The target was a hemerythrin family protein from a Rhodocyclaceae bacterium. The site was a largely helical surface, with exposed aromatic and aliphatic side chains among many arginines and acidic residues.

Target sequence: MLINEWTPSLEIGVGEMDQDHRVLFDLLQRIQHADEQGDFEEAKRVLEELHGYTEWHFAREEALMRIHRYEFAAEHRDEHRRLSEQVAHMQDELAHDHLMPHDIATFMQRWLVNHIAGADRHAGEAIARSRSARERGTVNEAGRSD

Starting antibody Fv: VH: QVQLQESGPGLVKPSETLSLTCTVSGFSINNRFVHWVRQAPGKGLEWLGVIDRDGETYYNTPFTSRLTISVDTSKNQFSLKLSSVTAADTAVYYCARIDYKGREHWGQGTLVTVSS VL: EIVLTQSPDFQSVTPKEKVTITCRASQSVKTYLHWYQQKPDQSPKLLIKHASTLQSGIPSRFSGSGSGTDFTLTINSLEAEDAATYYCQQTDDDPLTFGQGTKLEIK

This is the structural model for those sequences.
């Protein structure tokens, strides 16, 4: 099974989010490497790291969406919750030997690529616009931006 | 190991501004989200707001007019100011963050009493 | 704002017994309901996220259930170290709010 490397085409233009996405892809690559070496225990260990970092990353994104009053924050948060619930279920299956670590990693990589290209890109564009507006100061309702 | 520690004056007069700091030890503050929460004596917890690494903030709705949260990266410090305080603002104040393993870390808290 | 009402306010319990704490929201919070533990003179500790997801390092005797408006925290086979105040928190809608707390004491 192959995990795609992080590429610049995944950048969404919000430094915090891009930084976290890079770390997540590096962790996915480490799971693939452990799997290729037959190192099941290392794969499980890195998978736990990946899970923890994913929760950290979701907390950061949701805080950013709050800070910038992103219109579709609730729907975006629901995507995060659905992933978290599915990963918890898959980890239970892993603990009962119904899955391998690479099965979870493959699922998470596919999810992450789609999420970045969709929900994260939309949020990132809105956050970038919000930051630009705040730098220009107050804009009244009757006028456009300065 | 990363730790958080709140500090402040302990006693503030009504109508004045309380000021607190949260000092972070360990790695650089630049990659941190910090939350502020308070707890009045014998009461429940109350979330105040959050600040990101760039100093951008979101305040819980009841506090939007009185609360200012800021960051000074050169001192590894986050700060909280609450203006026009009353006895209702007497509380233990906490700063908290989530680490990259998804775990919440809280400071030990600092009591601020609003009294004449 | 969404009011969270916990029950009971206080409970004295015998070790190894099952404890149930409830949290009722004034309107649906879906599954955006979380549980914290706070021991005397300590900061709060997250136990359960999104109604039922047990956090890393939390003993398996803790569990959560519910959705919508009615939620339950359960402690199976209570330990002496579980003496604490427990809070529910909702994060579905602003302002973010906590319940009033449930204090557990050990007989």
């Amino acid at each position: 099974m192959l995990i795609n490397e992080w590429t610049p085409s995944l950048e969404i233009g919000v430094g915090e989010m891009d930084q976290d996405h890079r770390v997540l892809f590096d962790l996915l690559q480490r799971i693939q490497h452990a799997d290729e070496q037959g190192d099941f225990e290392e794969a499980k260990r890195v998978l736990e790291e990946l899970h923890g970092y994913t929760e950290w990353h979701f907390a950061r994104e949701e805080a950013l969406m709050r800070i910038h009053r992103y219109e579709f924050a609730a729907e975006h948060r629901d995507e995060h919750r659905r992933l978290s619930e599915q990963v918890a279920h898959m980890q239970d299956e892993l603990a009962h030997d119904h899955l391998m670590p690479h099965d979870i990693a493959t699922f998470m990589q596919r999810w992450l690529v789609n999420h970045i290209a969709g929900a994260d890109r939309h949020a990132g564009e809105a956050i970038a616009r919000s930051r630009s507006a705040r730098e220009r100061g107050t804009v009244n309702e009757a006028g456009r931006s300065d | 190991q990363v730790q958080l520690q709140e500090s402040g004056p302990g006693l503030v007069k009504p109508s004045e501004t309380l000021s607190l700091t949260c000092t972070v030890s360990g790695f650089s503050i630049n990659n941190r989200f910090v939350h502020w929460v308070r707890q009045a004596p014998g009461k429940g917890l109350e979330w105040l707001g959050v600040i990101d690494r760039d100093g951008e903030t979101y305040y819980n709705t009841p506090f939007t007019s009185r609360l200012t949260i800021s960051v000074d990266t050169s001192k590894n410090q986050f700060s909280l100011k609450l203006s026009s305080v009353t006895a209702a603002d007497t509380a233990v104040y906490y700063c908290a963050r989530i680490d990259y393993k998804g775990r919440e870390h809280w400071g030990q808290g600092t009591l601020v009493t609003v009294s004449s | 704002e969404i009011v969270l009402t916990q029950s009971p306010d206080f409970q004295s319990v015998t070790p190894k017994e099952k404890v149930t704490i409830t949290c009722r929201a004034s309107q649906s919070v879906k599954t955006y309901l979380h549980w914290y533990q706070q021991k005397p003179d300590q900061s709060p500790k997250l136990l359960i996220k999104h109604a039922s997801t047990l956090q890393s390092g939390i003993p398996s005797r803790f569990s959560g259930s519910g959705s919508g408006t009615d939620f339950t925290l359960t402690i199976n086979s209570l330990e002496a170290e579980d003496a604490a105040t427990y809070y529910c928190q909702q994060t579905d809608d602003d302002p973010l709010t906590f319940g009033q707390g449930t204090k557990l004491e050990i007989k």

Binder residues carry H: or L: for the heavy or light chain, and target residues have no prefix. Numbering is sequential along each chain. All structures and outcomes here were computed, and none was measured.

## Variant 1: CDR-H2 and CDR-H3

According to the model, H:E56→Q, H:T57→F and H:G102→Q together likely weakened binding greatly. In the starting design, the first parent, H:E56 formed a salt bridge with R131 and a hydrogen bond with H68. H:T57 grazed I67, and H:G102 made a main-chain hydrogen bond with G52. The variant could not be placed reliably, leaving each substitution's share unknown.

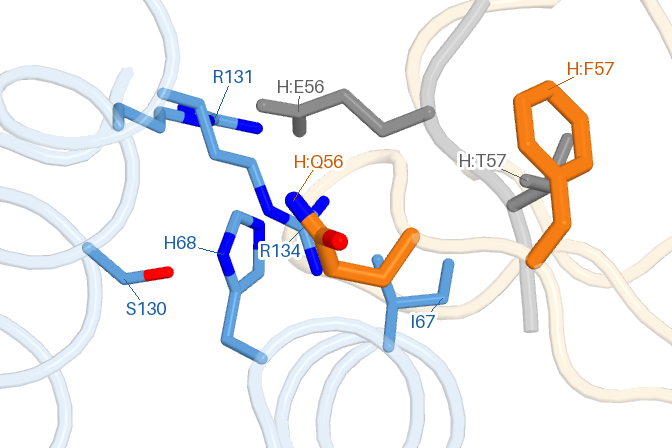
H:E56→Q and H:T57→F are overlaid on the parent's pose near I67, H68 and R131, with old side chains gray, new ones orange and target residues blue. Only one of the repeated predictions is pictured each time, with dashes for its possible hydrogen bonds; the text goes by what most predictions agree on, which may be fewer bonds.

## Variant 2: the CDR-H3 glycine

H:G102→Y alone was predicted to be strongly affinity-lowering. The glycine had bonded backbone to backbone with G52, and with tyrosine no dependable complex emerged. Such a close approach probably left little room for a rigid ring.

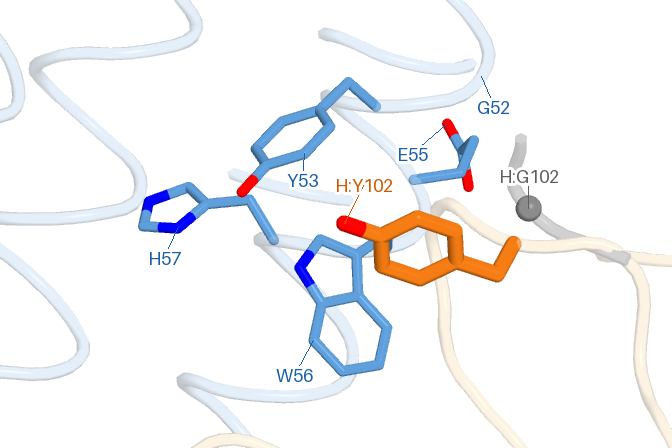
H:G102→Y is overlaid on the parent's pose beside G52, E55 and W56.

## Variant 3: CDR-L3

With L:T91→D, the antibody was expected to bind far better. Aspartate kept the backbone hydrogen bond to R77 and added a salt bridge to it. That charge pairing apparently outweighed losing the L:Y32 hydrogen bond to R81 and the L:L96 contact with R66. This variant became the parent.

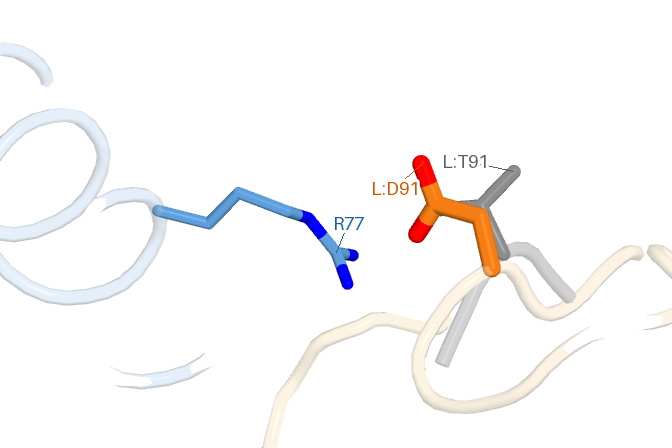
L:T91→D is shown with R77.

## Variant 4: H:56 and H:100

The model indicated that H:E56→Y with H:Y100→H likely diminished binding sharply. The new tyrosine lay against H68, R131 and R134 and bonded to the R131 backbone, but gave up glutamate's salt bridges to both arginines. Histidine kept W56 but lost the packing and main-chain bond with Y53, and the bond between H:G102 and G52 also went. Either set of losses could have been responsible.

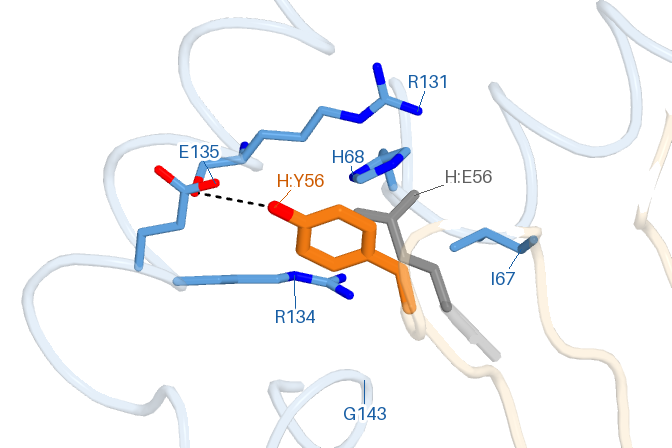
H:E56→Y is shown among H68, R131 and R134.

## Variant 5: CDR-H3 and CDR-L1

The combination of H:D99→L, H:Y100→F and L:T31→E was computed to lower affinity severely. In the parent, H:D99 brushed W56, H:Y100 rested against Y53 and W56, and L:T31 hydrogen-bonded to R81. Without a reliable structure, the loss could not be pinned on the missing tyrosine hydroxyl or either other change.

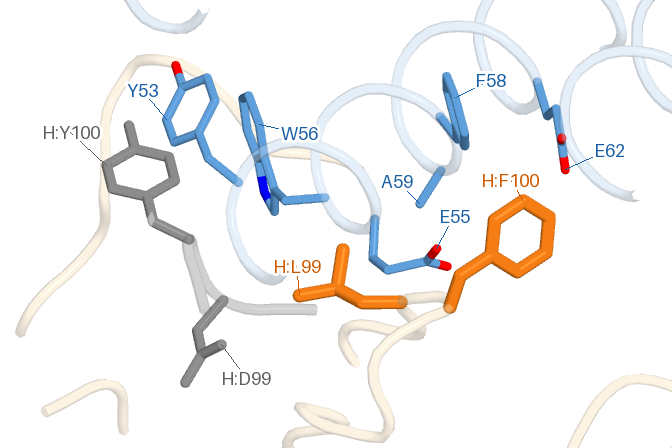
H:Y100→F and H:D99→L are superposed on the parent's pose near Y53, W56 and A59.

## Variant 6: heavy-chain aromatics

With H:F33→M and H:Y58→F, binding was expected to be far worse. Methionine still met R60 and A63 but exchanged A59 for L64, while H:F58 kept the tyrosine's contacts with R66, I67 and R69. These small differences did not explain so large a drop.

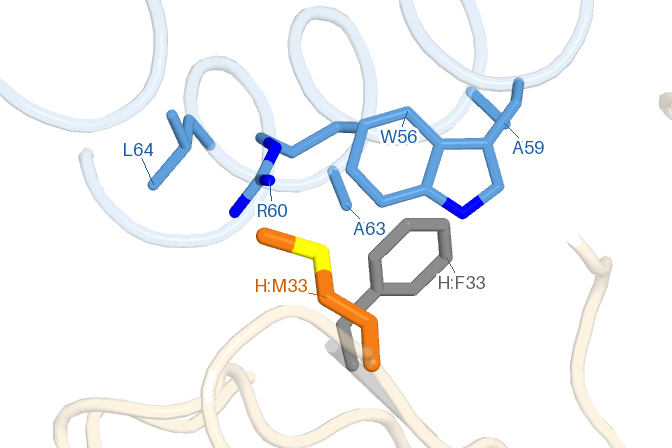
H:F33→M is shown against A59, R60, A63 and L64.

## Variant 7: three aspartates

By the model's account, H:D54→N, L:D91→I and L:D94→A likely reduced binding greatly. The aspartates had paired with R131, R77 and R66, respectively, and the variant found no convincing placement. Removing the counter-charges from those arginines was a plausible cause, though their separate costs were unresolved.

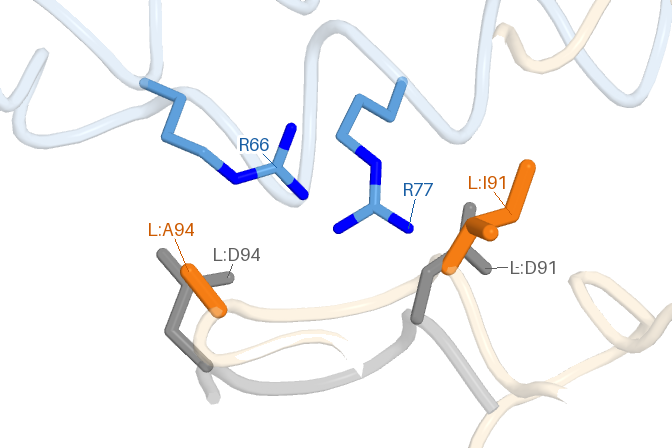
L:D91→I and L:D94→A are overlaid on the parent's pose beside R77 and R66.

## Variant 8: CDR-H2 and CDR-L2

The pair H:D52→N and L:H50→Y was predicted to be affinity-enhancing. Asparagine stayed against I67, giving up a salt bridge to R131 but removing a negative charge near E16. Tyrosine extended the histidine's R81 contact to S84 and E85. Elsewhere, H:I98 reached A59 and L:T31 bonded to E85. Reduced repulsion, broader packing or both may have helped, and both substitutions passed into the new parent.

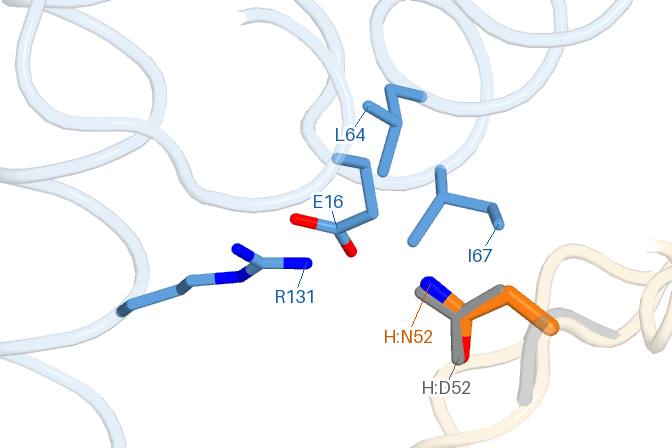
H:D52→N is shown with E16, I67 and R131.

## Variant 9: the CDR-H3 aspartate

With H:D99→N, the Fv was expected to bind much more weakly. Aspartate had only skimmed W56, whereas asparagine settled against W56 and A59. However, H:I98 lost those same partners, and H:Y100 lost its main-chain bond to Y53. New contacts from H:K101 and H:T57 evidently did not compensate. The aspartate may have mattered by shaping the loop for its neighbors.

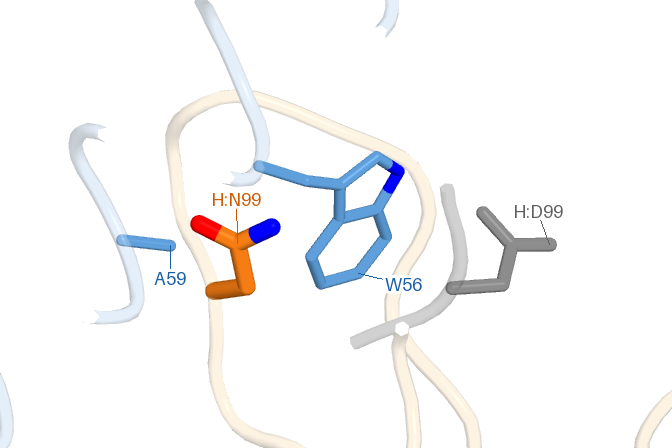
H:D99→N is shown near W56 and A59, with the parent laid onto the variant's pose.

## Variant 10: two basic side chains

The model suggested that H:E56→K with L:L96→R likely impaired binding severely. No trustworthy pose resulted, but the parent's geometry pointed to repulsion: lysine replaced an acidic partner of R131, and arginine replaced a leucine at the edge of R66.

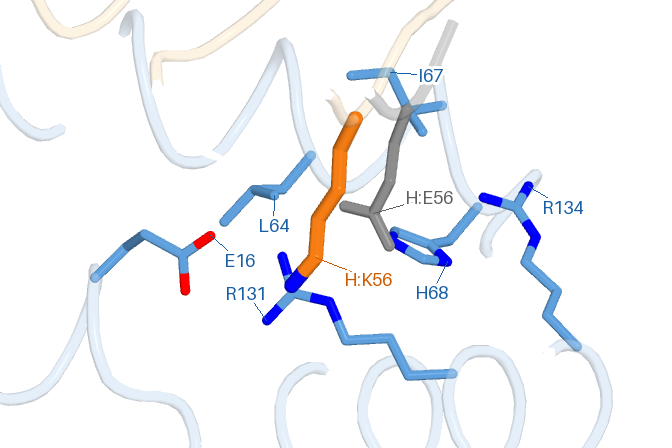
H:E56→K is superposed on the parent's pose near E16, H68 and R131.

## Variant 11: three tyrosines

Together, H:Y58→G, H:Y100→P and L:Y50→H were computed to be strongly affinity-lowering. Glycine gave up the packing across R66, I67 and R69, merely grazing I67. Proline kept the main-chain bond to Y53 but leaned on W56 instead, and H:G102 lost its bond to G52. Histidine held R81 but not S84 or E85. The combined loss of aromatic surface probably contributed.

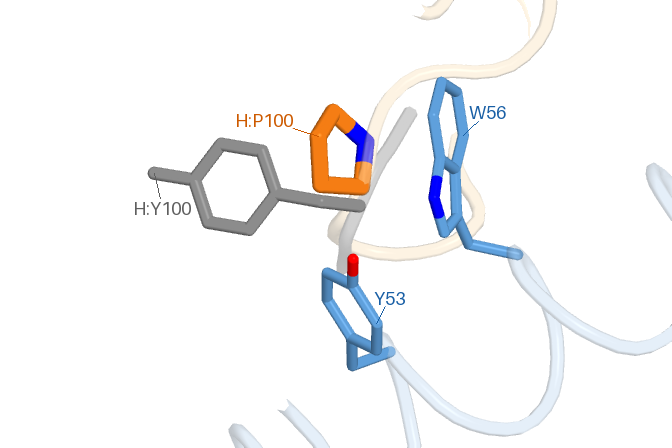
H:Y100→P is shown beside Y53 and W56.

## Variant 12: acids on both chains

With H:E56→Q, H:D99→T and L:D94→Q, far poorer binding was expected. H:E56 and L:D94 had formed salt bridges with R131 and R66, while H:D99 hardly met W56. The variant's placement was uncertain, but neutral polar groups were presumably poor substitutes for one or more of these carboxylates.

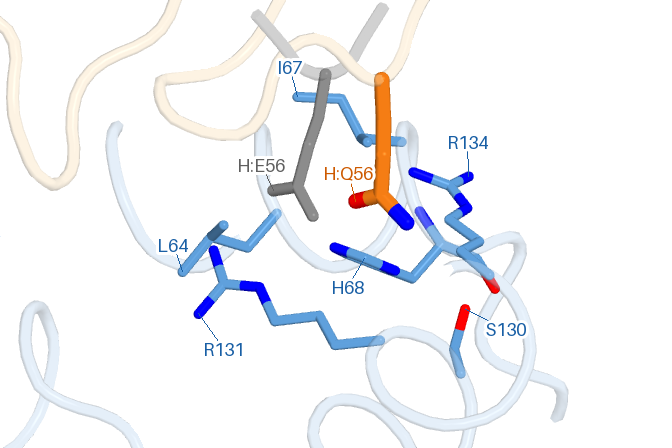
H:E56→Q is overlaid on the parent's pose near H68, R131 and R134.

## Variant 13: H:98 and L:50

From what the model said, H:I98→L with L:Y50→H likely diminished binding greatly. Isoleucine had lain against W56 and A59, whereas leucine found no consistent partner, and histidine again lost S84 and E85. The pose shifted, with H:F33 moving from W56 and A59 to L64 and I67, and H:W47 leaving R66. Side-chain branching at H:98 may have mattered, but was not varied alone.

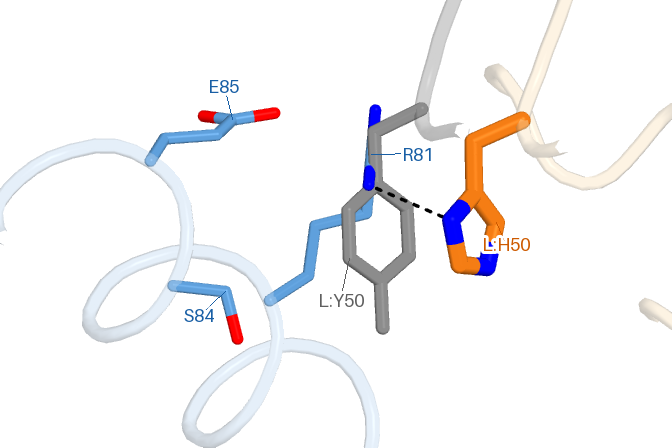
L:Y50→H is shown with R81, S84 and E85.

## Variant 14: heavy-chain charges

The set H:N30→D, H:D54→K and H:E56→F was predicted to lower affinity sharply. H:N30 had been peripheral, but both acids had paired with R131. No reliable complex was obtained, possibly because R131 lost those partners and faced a lysine instead.

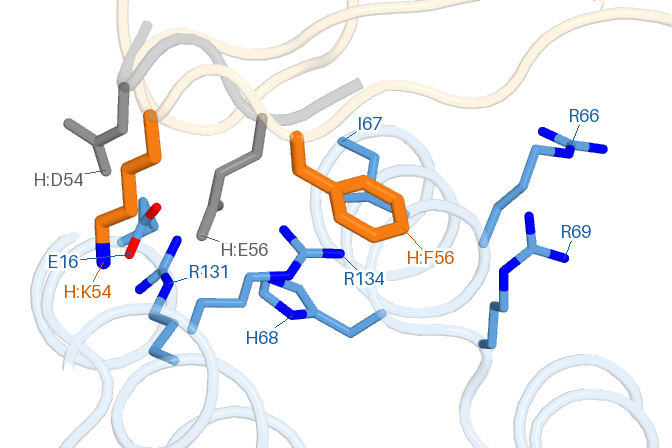
H:E56→F and H:D54→K are laid onto the parent's pose near E16, H68 and R131.

## Variant 15: H:54, H:98 and H:102

With H:D54→S, H:I98→T and H:G102→L, the antibody was expected to bind worse. Serine lost the R131 salt bridge, and threonine kept W56 but not A59. Leucine lay against E55 and W56 without the main-chain bond to G52, while H:F33 and H:W47 shed contacts. A side chain could thus be accommodated at H:102, though perhaps at the expense of the close backbone approach.

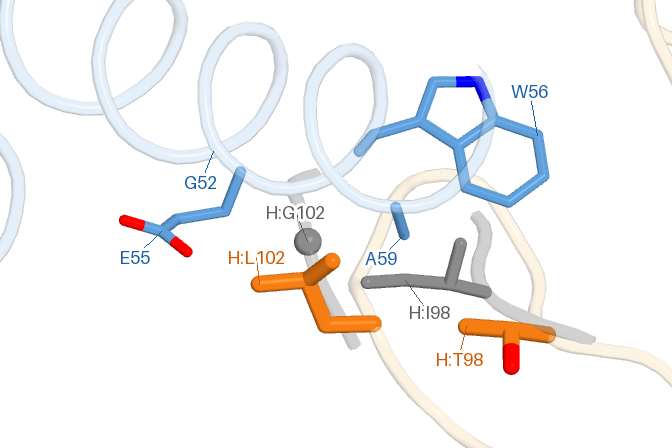
H:G102→L and H:I98→T are shown with G52, E55, W56 and A59.

## Variant 16: two aliphatic side chains

According to the model, H:N30→I with H:T57→L likely left binding about the same. Asparagine had brushed Q19, W56 and R60, and isoleucine made no lasting contact. Leucine exchanged threonine's glancing contact with I67 for packing against A142. Both positions seemed peripheral, and the parent was retained.

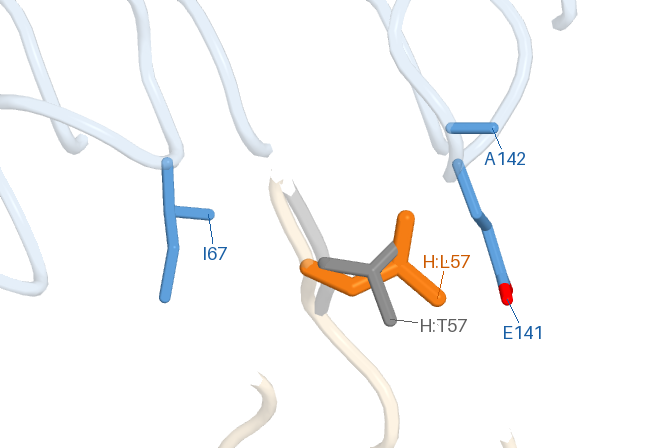
H:T57→L is shown with I67, E141 and A142.

## Variant 17: CDR-H1 and CDR-H2

The combination of H:R32→G, H:R53→H and H:D54→S was predicted to enhance affinity. Neither arginine had a stable target contact in the parent, although H:R53 had met E16 and Q19 in the starting design. Glycine now grazed W56, and histidine rested against E16. Serine gave up the R131 salt bridge but removed another negative charge near E16. H:N31 also gained a hydrogen bond to Q19, and H:E56 reached I67. A better fit around E16 was plausible, but H:D54→S had also appeared in a poorer variant, so the credit belonged to the set. All three were kept.

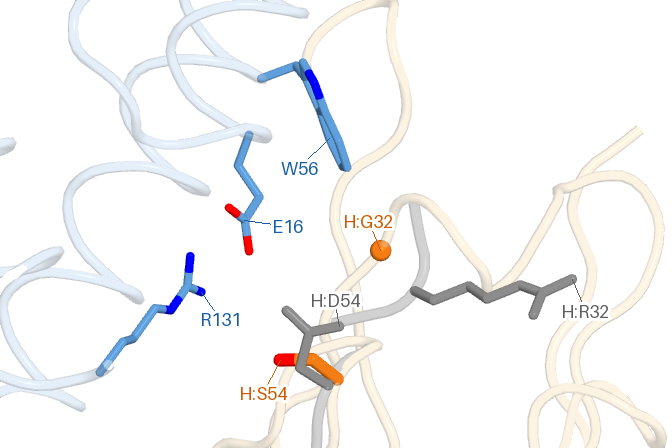
H:D54→S and H:R32→G are shown with E16, W56 and R131.

## The resulting design and its interface

Variant 17 was the best overall, with far better predicted binding than the start and a confidently modelled interface. It carried L:T91→D, H:D52→N, L:H50→Y, H:R32→G, H:R53→H and H:D54→S.

Final sequence: VH: QVQLQESGPGLVKPSETLSLTCTVSGFSINNGFVHWVRQAPGKGLEWLGVINHSGETYYNTPFTSRLTISVDTSKNQFSLKLSSVTAADTAVYYCARIDYKGREHWGQGTLVTVSS VL: EIVLTQSPDFQSVTPKEKVTITCRASQSVKTYLHWYQQKPDQSPKLLIKYASTLQSGIPSRFSGSGSGTDFTLTINSLEAEDAATYYCQQDDDDPLTFGQGTKLEIK

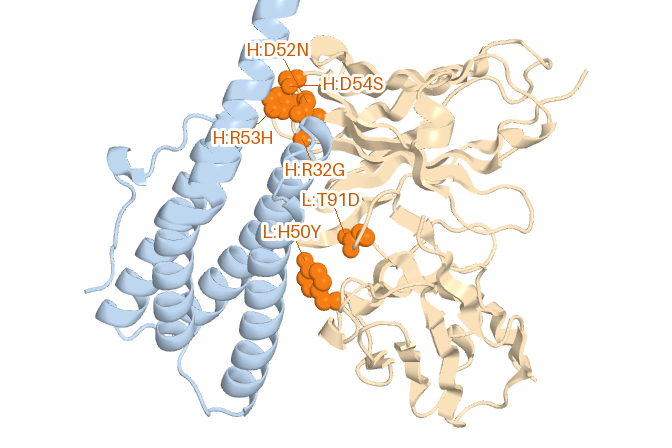
The final complex is shown with the target pale blue, the binder pale orange and the side chains that differ from the start as orange spheres.

The predictions favored carboxylates facing the target's arginines. The clearest case was L:D91 opposite R77, the only gain isolated to one substitution. H:E56 at R131 and L:D94 at R66 fitted the pattern, though they were changed only in combinations. Near E16, the preferred designs had neutral polar residues at H:52 and H:54 and histidine at H:53, leaving H:E56 to pair with R131.

On the helical faces, the model favored aromatic and hydrophobic packing: H:F33 and H:I98 over W56 and A59, H:Y100 against Y53, H:Y58 across R66 and I67, and L:Y50 along R81, S84 and E85. That evidence also came from grouped substitutions. Single substitutions supported keeping H:D99 and H:G102, in a loop whose backbone bonded to G52 and Y53.

The changes to avoid, by these predictions, were those that disturbed that CDR-H3 backbone, stripped away the aromatic contacts, removed the acids at H:56, L:91 or L:94, or set positive charges against the target's arginines.